The target is a LysM domain-containing protein from Bacillota.

Target sequence: MYDVYQIMAGDTIDAIANKFGTNSSVIRQLNPNSGFGVGSMIVVPVTNQYFDIYTIKKGDSLYEIARKYNTDYNLLAMLNGISTNDYIYPDTTILVPKKDVKYYFTKDNDTLSSVNKLLGSNINNLLRQNKNIYLREGQLIVYKD

Starting minibinder sequence: MKVVNIKITKPISDERLSRIPSVLEKYELGDGIVHITYIDEDGETFELMQKYKNVDELITDLLDNKLIDSYTMREVN

Predicted complex (target, then binder):
Amino acid sequence: MYDVYQIMAGDTIDAIANKFGTNSSVIRQLNPNSGFGVGSMIVVPVTNQYFDIYTIKKGDSLYEIARKYNTDYNLLAMLNGISTNDYIYPDTTILVPKKDVKYYFTKDNDTLSSVNKLLGSNINNLLRQNKNIYLREGQLIVYKD
Amino acid sequence: MKVVNIKITKPISDERLSRIPSVLEKYELGDGIVHITYIDEDGETFELMQKYKNVDELITDLLDNKLIDSYTMREVN
């Protein structure tokens, strides 16, 4: 689920985020003490199988983007670290689900069976697509049919 | 509370992997922690950790079905 990446000359956080199928907000949250200098080692998520990068356009709303990508507004906000008090800004990037991707953030009383039923998933495929399942609050679980 | 650790060190087949969750489902929602570490046929390591009820029965069921070979168990306060 995570990898280590060495920052190269010419890298930007946005470009690195795009490379690893994530956004700069997630990378900054994973690396709170990094200055992101050339040669730095940073932790990056490996999410490019499940999510695409979307560049926000002038006039977009998160609600419209969620509808376009067949996902729930609140899940999309959670995926991108966006609260109801946040504005979205043109020319910044967010993660959106790839076609046929479902995702969910776990809650404390979830079980493997309850998550599998909620996602309508095949249990073996769910386990293969989520290498670490701890079923604690806030864990991202992904599933592609 | 009981804490069980299960390490499946041989790569797990799809058939065996499919049978473990159906056993676990019978014991979900309890106080006992079961941590399962396994390896797929490509050598990728996986972890599943969840709380279960009746952990002694759960472990017996897994052993009887030949789904695991060994485990460790300890009592934690």

All structures and changes in binding described here are computed predictions, not measurements.

In the first trial, E47L and L48Y in the binder are predicted to weaken binding greatly relative to the starting design, the initial reference. Both lie on strand 3, which pairs with the target's backbone at K131 and I133. L47 keeps that pairing but cannot make the glutamate's hydrogen bond to target Y134. Y48 meets target L112 and I133 as leucine did, though its larger, polar-tipped ring may fit less well. A new salt bridge from binder D40 to target R128 does not compensate.

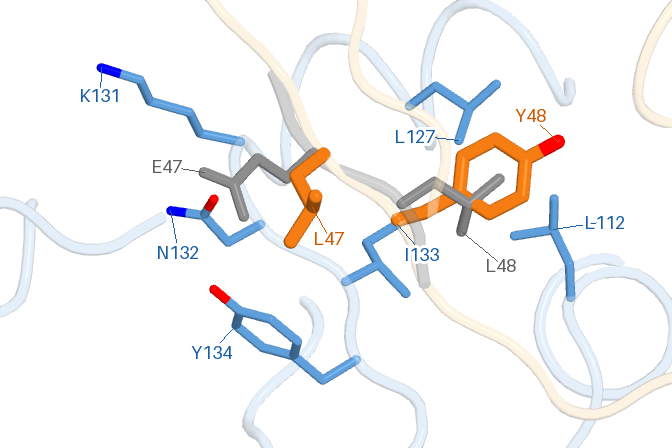
E47L and L48Y near target L112, K131, I133 and Y134, with old side chains gray, new ones orange and target residues blue. Only one of the repeated predictions is pictured each time, with dashes for its possible hydrogen bonds; some don't hold up in repeat predictions, and the text doesn't count them.

With L17Y and L48K, the binder's predicted hold loosens sharply, and no reliable bound arrangement emerges. In the reference, L17 on helix 1 rests against target N124 and L127. Tyrosine may crowd that spot, while lysine at 48 would bring a charge against the hydrophobic L112 and I133 of the target.

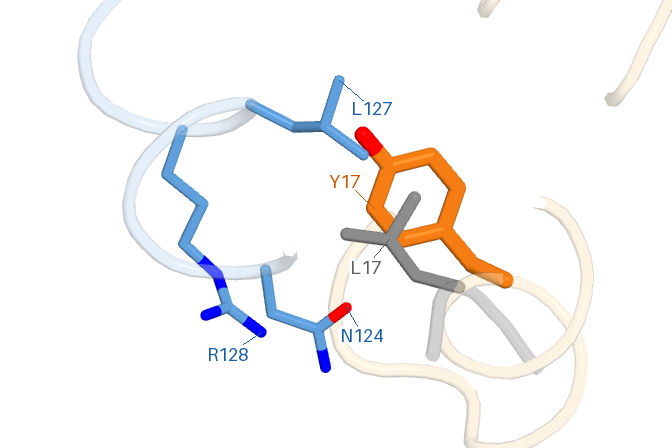
L17Y beside target N124, L127 and R128, with the variant superimposed on the reference pose.

For D14Q with Q50T, the predicted change in binding is a large decrease, again with an uncertain complex. Binder D14 on helix 1 forms a salt bridge with target R128, which neutral glutamine cannot replace. Binder Q50 on strand 3 lies against target T111 and L135 and hydrogen-bonds to the backbone of L112. Threonine is probably too short to do the same.

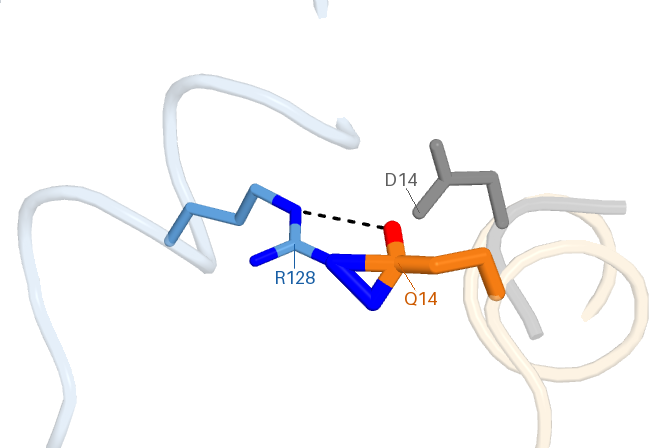
D14Q beside target R128.

F46L and L48E in the binder are expected to weaken binding severely, leaving its placement in doubt. The ring of F46 on strand 3 lies against target R128 and K131, whose long side chains offer nonpolar surface that leucine may cover less well. Glutamate at 48 would put a carboxylate in a hydrophobic contact, where shedding water is costly.

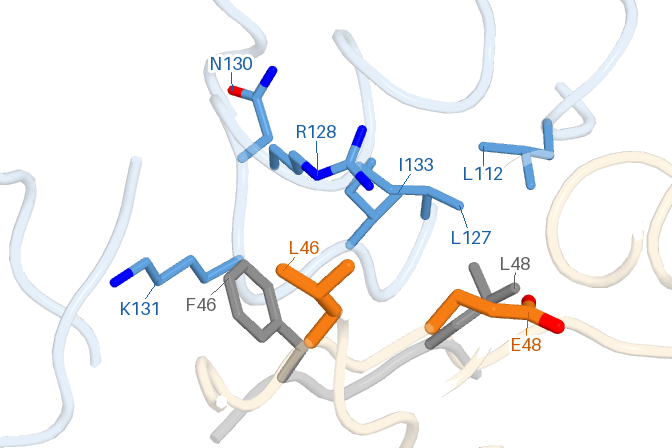
F46L and L48E near target L112, R128, K131 and I133.

With L29K and Y38W, the modelled hold on the target tightens. On the binder's strand 2, Y38 only grazes target L127, whereas the larger tryptophan settles against it. In a binder loop, K29 keeps the contact that leucine had with target T111. The added hydrophobic packing at 38 is a plausible cause, though the pair is not tested separately. Both substitutions carry forward in the new reference.

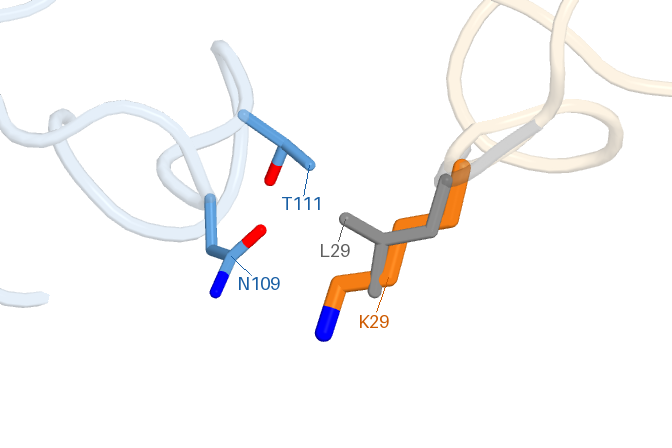
L29K beside target N109 and T111.

The computed effect of P21T with Q50R is a steep drop in binding, with no dependable model of the complex. Binder P21 on helix 1 touches target I123, a nonpolar partner that may not suit a hydroxyl group. Arginine at 50 can donate hydrogen bonds, but it is longer than glutamine and charged, and may not fit beside the target's L112 backbone.

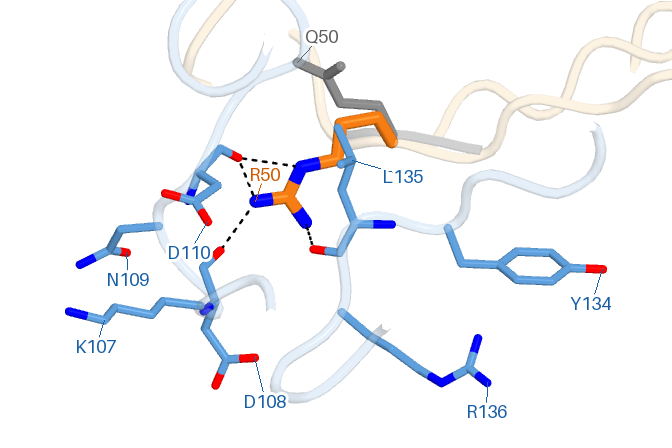
Q50R near target D108, N109, D110, Y134 and L135.

E25L and E28D in the binder are predicted to weaken binding greatly, and the binding mode becomes uncertain. E25 on helix 1 touches target S113. E28, in the following loop, hydrogen-bonds to target T111 and S113, including the S113 backbone. Aspartate keeps the charge but is one carbon shorter, so it may fall short of these partners, while leucine at 25 removes a polar group nearby.

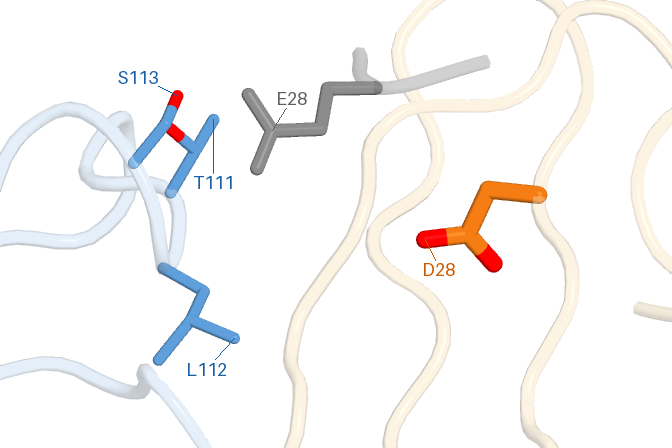
E28D beside target T111, L112 and S113, with the variant overlaid on the reference pose.

With S18L, P21M and E47W, the binder's predicted grip loosens. On helix 1, L18 makes fuller contact with target N124 than serine does, and M21 reaches target L127 as well as I123. On strand 3, W47 retains the backbone pairing and contact with target N132, but loses both the packing and the hydrogen bond with target Y134. That loss may outweigh the gains on the helix.

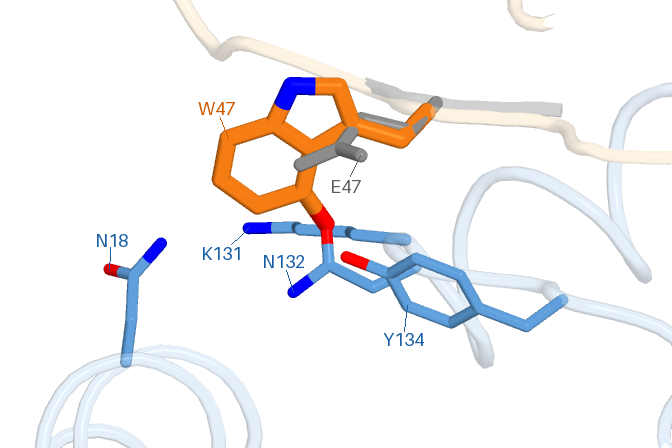
E47W near target N18, K131, N132 and Y134, with the old binder superimposed on the new pose.

For L17F, E25K and E28L, the predicted change is a large decrease in binding, and the binder finds no convincing placement. Leucine at 28 has no side-chain group to accept hydrogen bonds from target T111 and S113, and lysine at 25 reverses the charge next to them. Phenylalanine at 17, like tyrosine earlier, may be too bulky beside target N124 and L127.

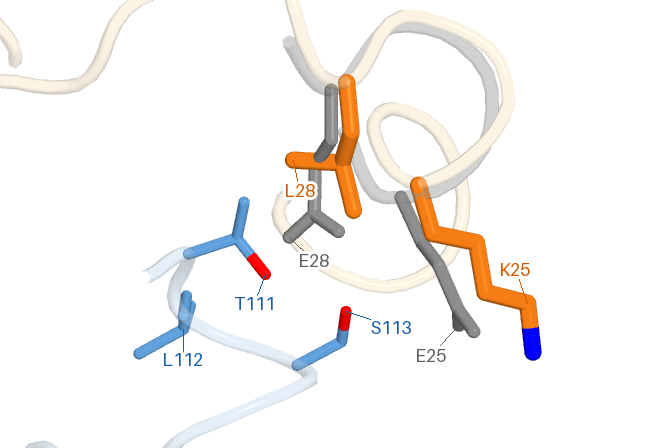
E28L and E25K near target T111, L112 and S113, with the variant overlaid on the reference pose.

S18N and W38A in the binder are expected to weaken binding markedly. N18 only brushes target N124, as serine does in the reference, so little changes there. Alanine at 38 loses contact with target L127, and the appearance of a salt bridge from binder D40 to target R128 does not make up for it. Together with the earlier Y38W result, this suggests that a large side chain at 38 is valuable.

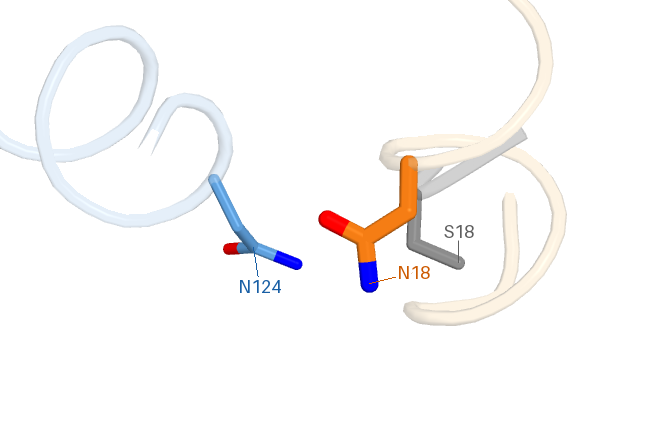
S18N beside target N124.

With E44I and Q50E, the computed hold loosens drastically and the bound arrangement is unreliable. Isoleucine cannot keep the salt bridge from E44, on the binder's strand 3, to target K131. Glutamate at 50 has nearly the shape of glutamine but lacks its amide hydrogens. If Q50 donates its hydrogen bond to the backbone carbonyl of target L112, a carboxylate would be a poor stand-in.

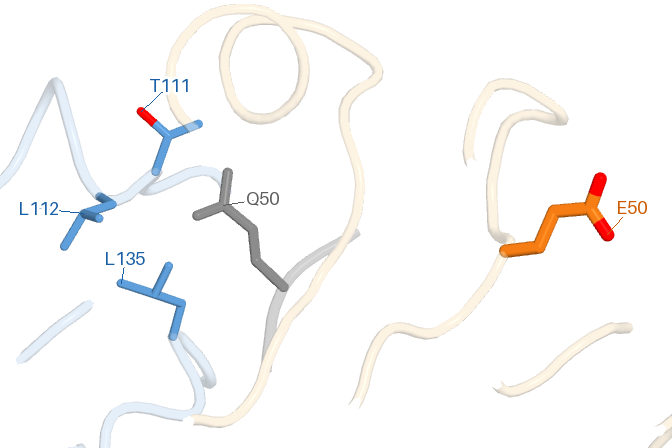
Q50E beside target T111, L112 and L135, with the variant superimposed on the reference pose.

The predicted result of E28F with Q50K is a large fall in binding, with no trustworthy complex. Both binder positions normally touch target T111 and hydrogen-bond to the stretch from T111 to S113. Phenylalanine cannot reproduce the bonds made by E28, and lysine trades the neutral amide of Q50 for a flexible, charged tip. The pair probably disturbs the same polar site twice over.

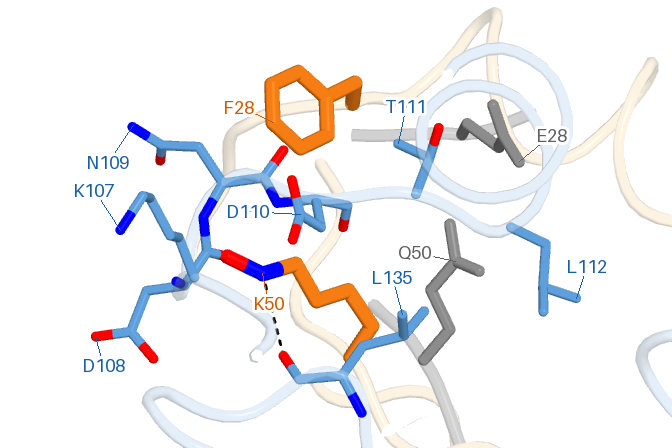
Q50K and E28F near target D110, T111, L112 and L135.

E28Q, E44D and E47Q in the binder are predicted to weaken binding greatly, conservative as they look. D44 keeps the salt bridge to target K131. Q47 keeps the strand pairing and the hydrogen bond to target Y134 and adds one to N132, though it packs less closely against both. Q28 still touches target T111 but loses its hydrogen bonds to T111 and S113. This is the clearest loss, and it suggests that position 28 needs a carboxylate as well as the right length.

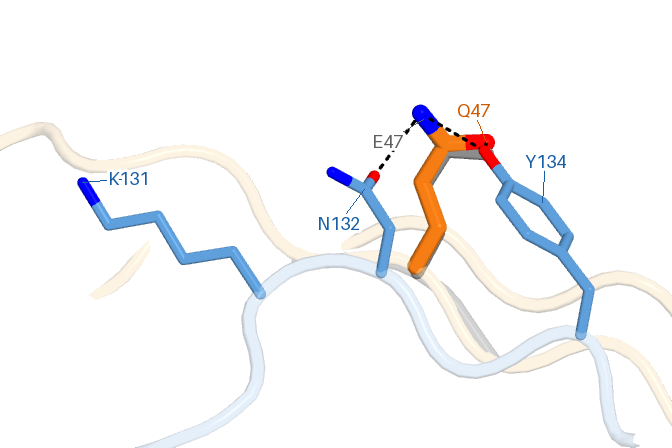
E47Q beside target K131, N132 and Y134.

With E44K, E47D and M49R, the modelled hold on the target slackens. Binder K44 now has the same charge as target K131 and no longer contacts it, although binder T45 gains a hydrogen bond there. The shorter D47 still lies against target N132 and Y134 but loses the hydrogen bond to Y134. R49, also on strand 3, preserves methionine's backbone bond to target I133 and its packing on Y134. The lost polar contacts may account for the decline.

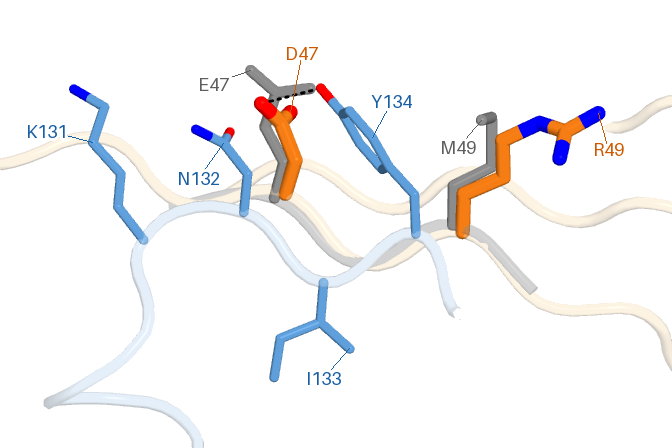
E47D and M49R near target K131, N132, I133 and Y134.

For P21L, M49I and D61E, the predicted change in binding is an increase. Binder L21 extends the hydrophobic contact from target I123 to L127. I49 keeps methionine's contacts with target I133 and Y134, and its branched side chain generally suits a strand. E61 on helix 2 stays clear of the target, and the salt bridge from binder E44 to target K131 is lost. Leucine's reach may help, but M21 made the same contacts in a poorer variant, so no single substitution can take the credit. All three carry forward in the new reference.

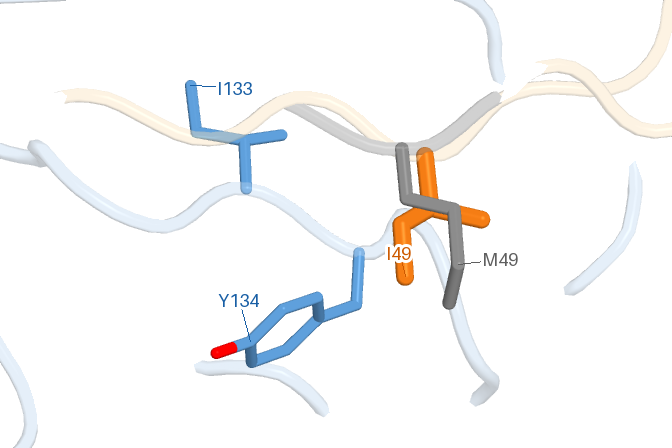
M49I beside target I133 and Y134.

L21K and E25R in the binder are expected to weaken binding severely, and the complex cannot be modelled with confidence. Lysine would place a charge against target I123 and L127, where leucine offers a matching nonpolar surface. E25 only skims target S113 in this reference, so the contacts say little about R25, though it reverses a charge near binder E28.

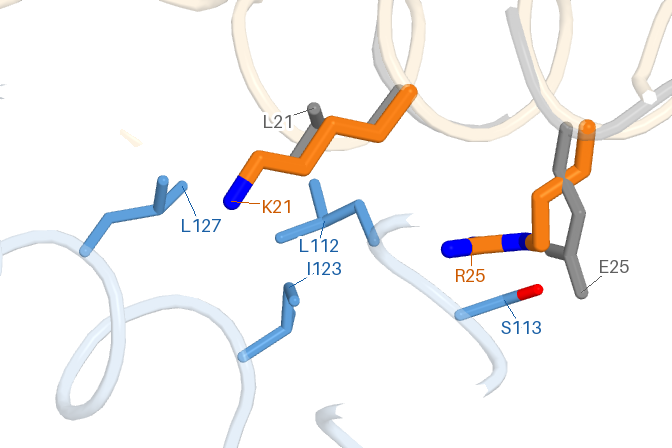
L21K and E25R near target L112, S113, I123 and L127, with the variant overlaid on the reference pose.

With L48M, I49R and E57K, the binder's predicted hold loosens. L48 rests on target I133 in this reference, whereas M48 touches L112 instead. R49 keeps isoleucine's contacts, K57 on helix 2 does not engage the target, and binder E44 regains its salt bridge to target K131. Losing the packing on I133 may matter, but the contacts do not clearly explain the result.

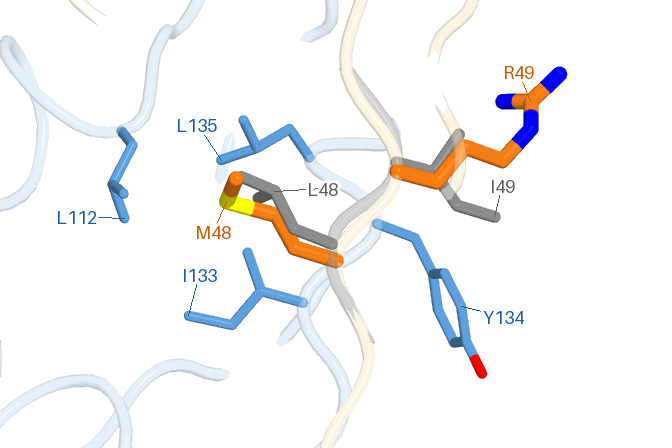
I49R and L48M near target L112, I133, Y134 and L135.

The best design overall carries P21L, L29K, Y38W, M49I and D61E. It has a confidently modelled interface and is predicted to bind far better than the starting design.

Final sequence: MKVVNIKITKPISDERLSRILSVLEKYEKGDGIVHITWIDEDGETFELIQKYKNVDELITELLDNKLIDSYTMREVN

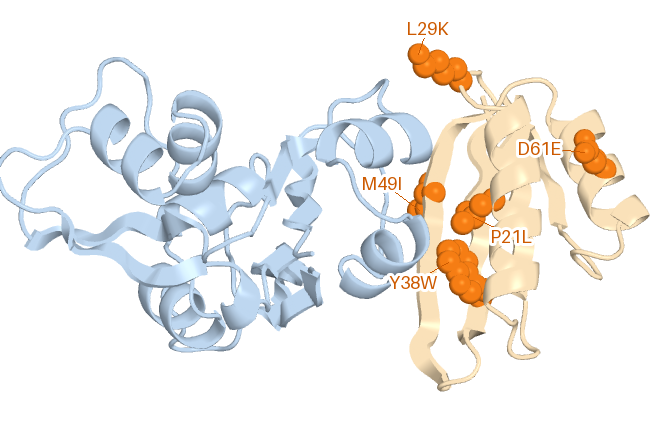
The final complex, with the target pale blue, the binder pale orange and side chains that differ from the start as orange spheres.

Because every trial combines substitutions, the preferences at single positions are inferences. The predictions favor a binder strand that pairs, through positions 47 and 49, with the target's backbone at K131 and I133. Along it they favor aromatic F46 against target L127 and K131, glutamate at 47 to pack and hydrogen-bond with Y134, leucine at 48 against I133, and a nonpolar residue such as isoleucine at 49 against Y134. The target's hydrophobic I123 and L127 appear to want more coverage than the starting design gives, supplied by binder L21 and W38.

At target T111 to S113, the predictions favor precise polar partners: glutamate at binder position 28 and glutamine at 50. Every variant that replaces either, even with a close relative, is predicted to bind far worse. Binder D14 supplies an acidic partner for target R128, while the salt bridge from E44 to target K131 appears dispensable, and position 29 accepts lysine. The predictions argue against charges at binder positions 21 and 48, aromatic rings at 17, a small residue at 38, and trading the hydrogen bonds at 28, 47 or 50 for extra bulk.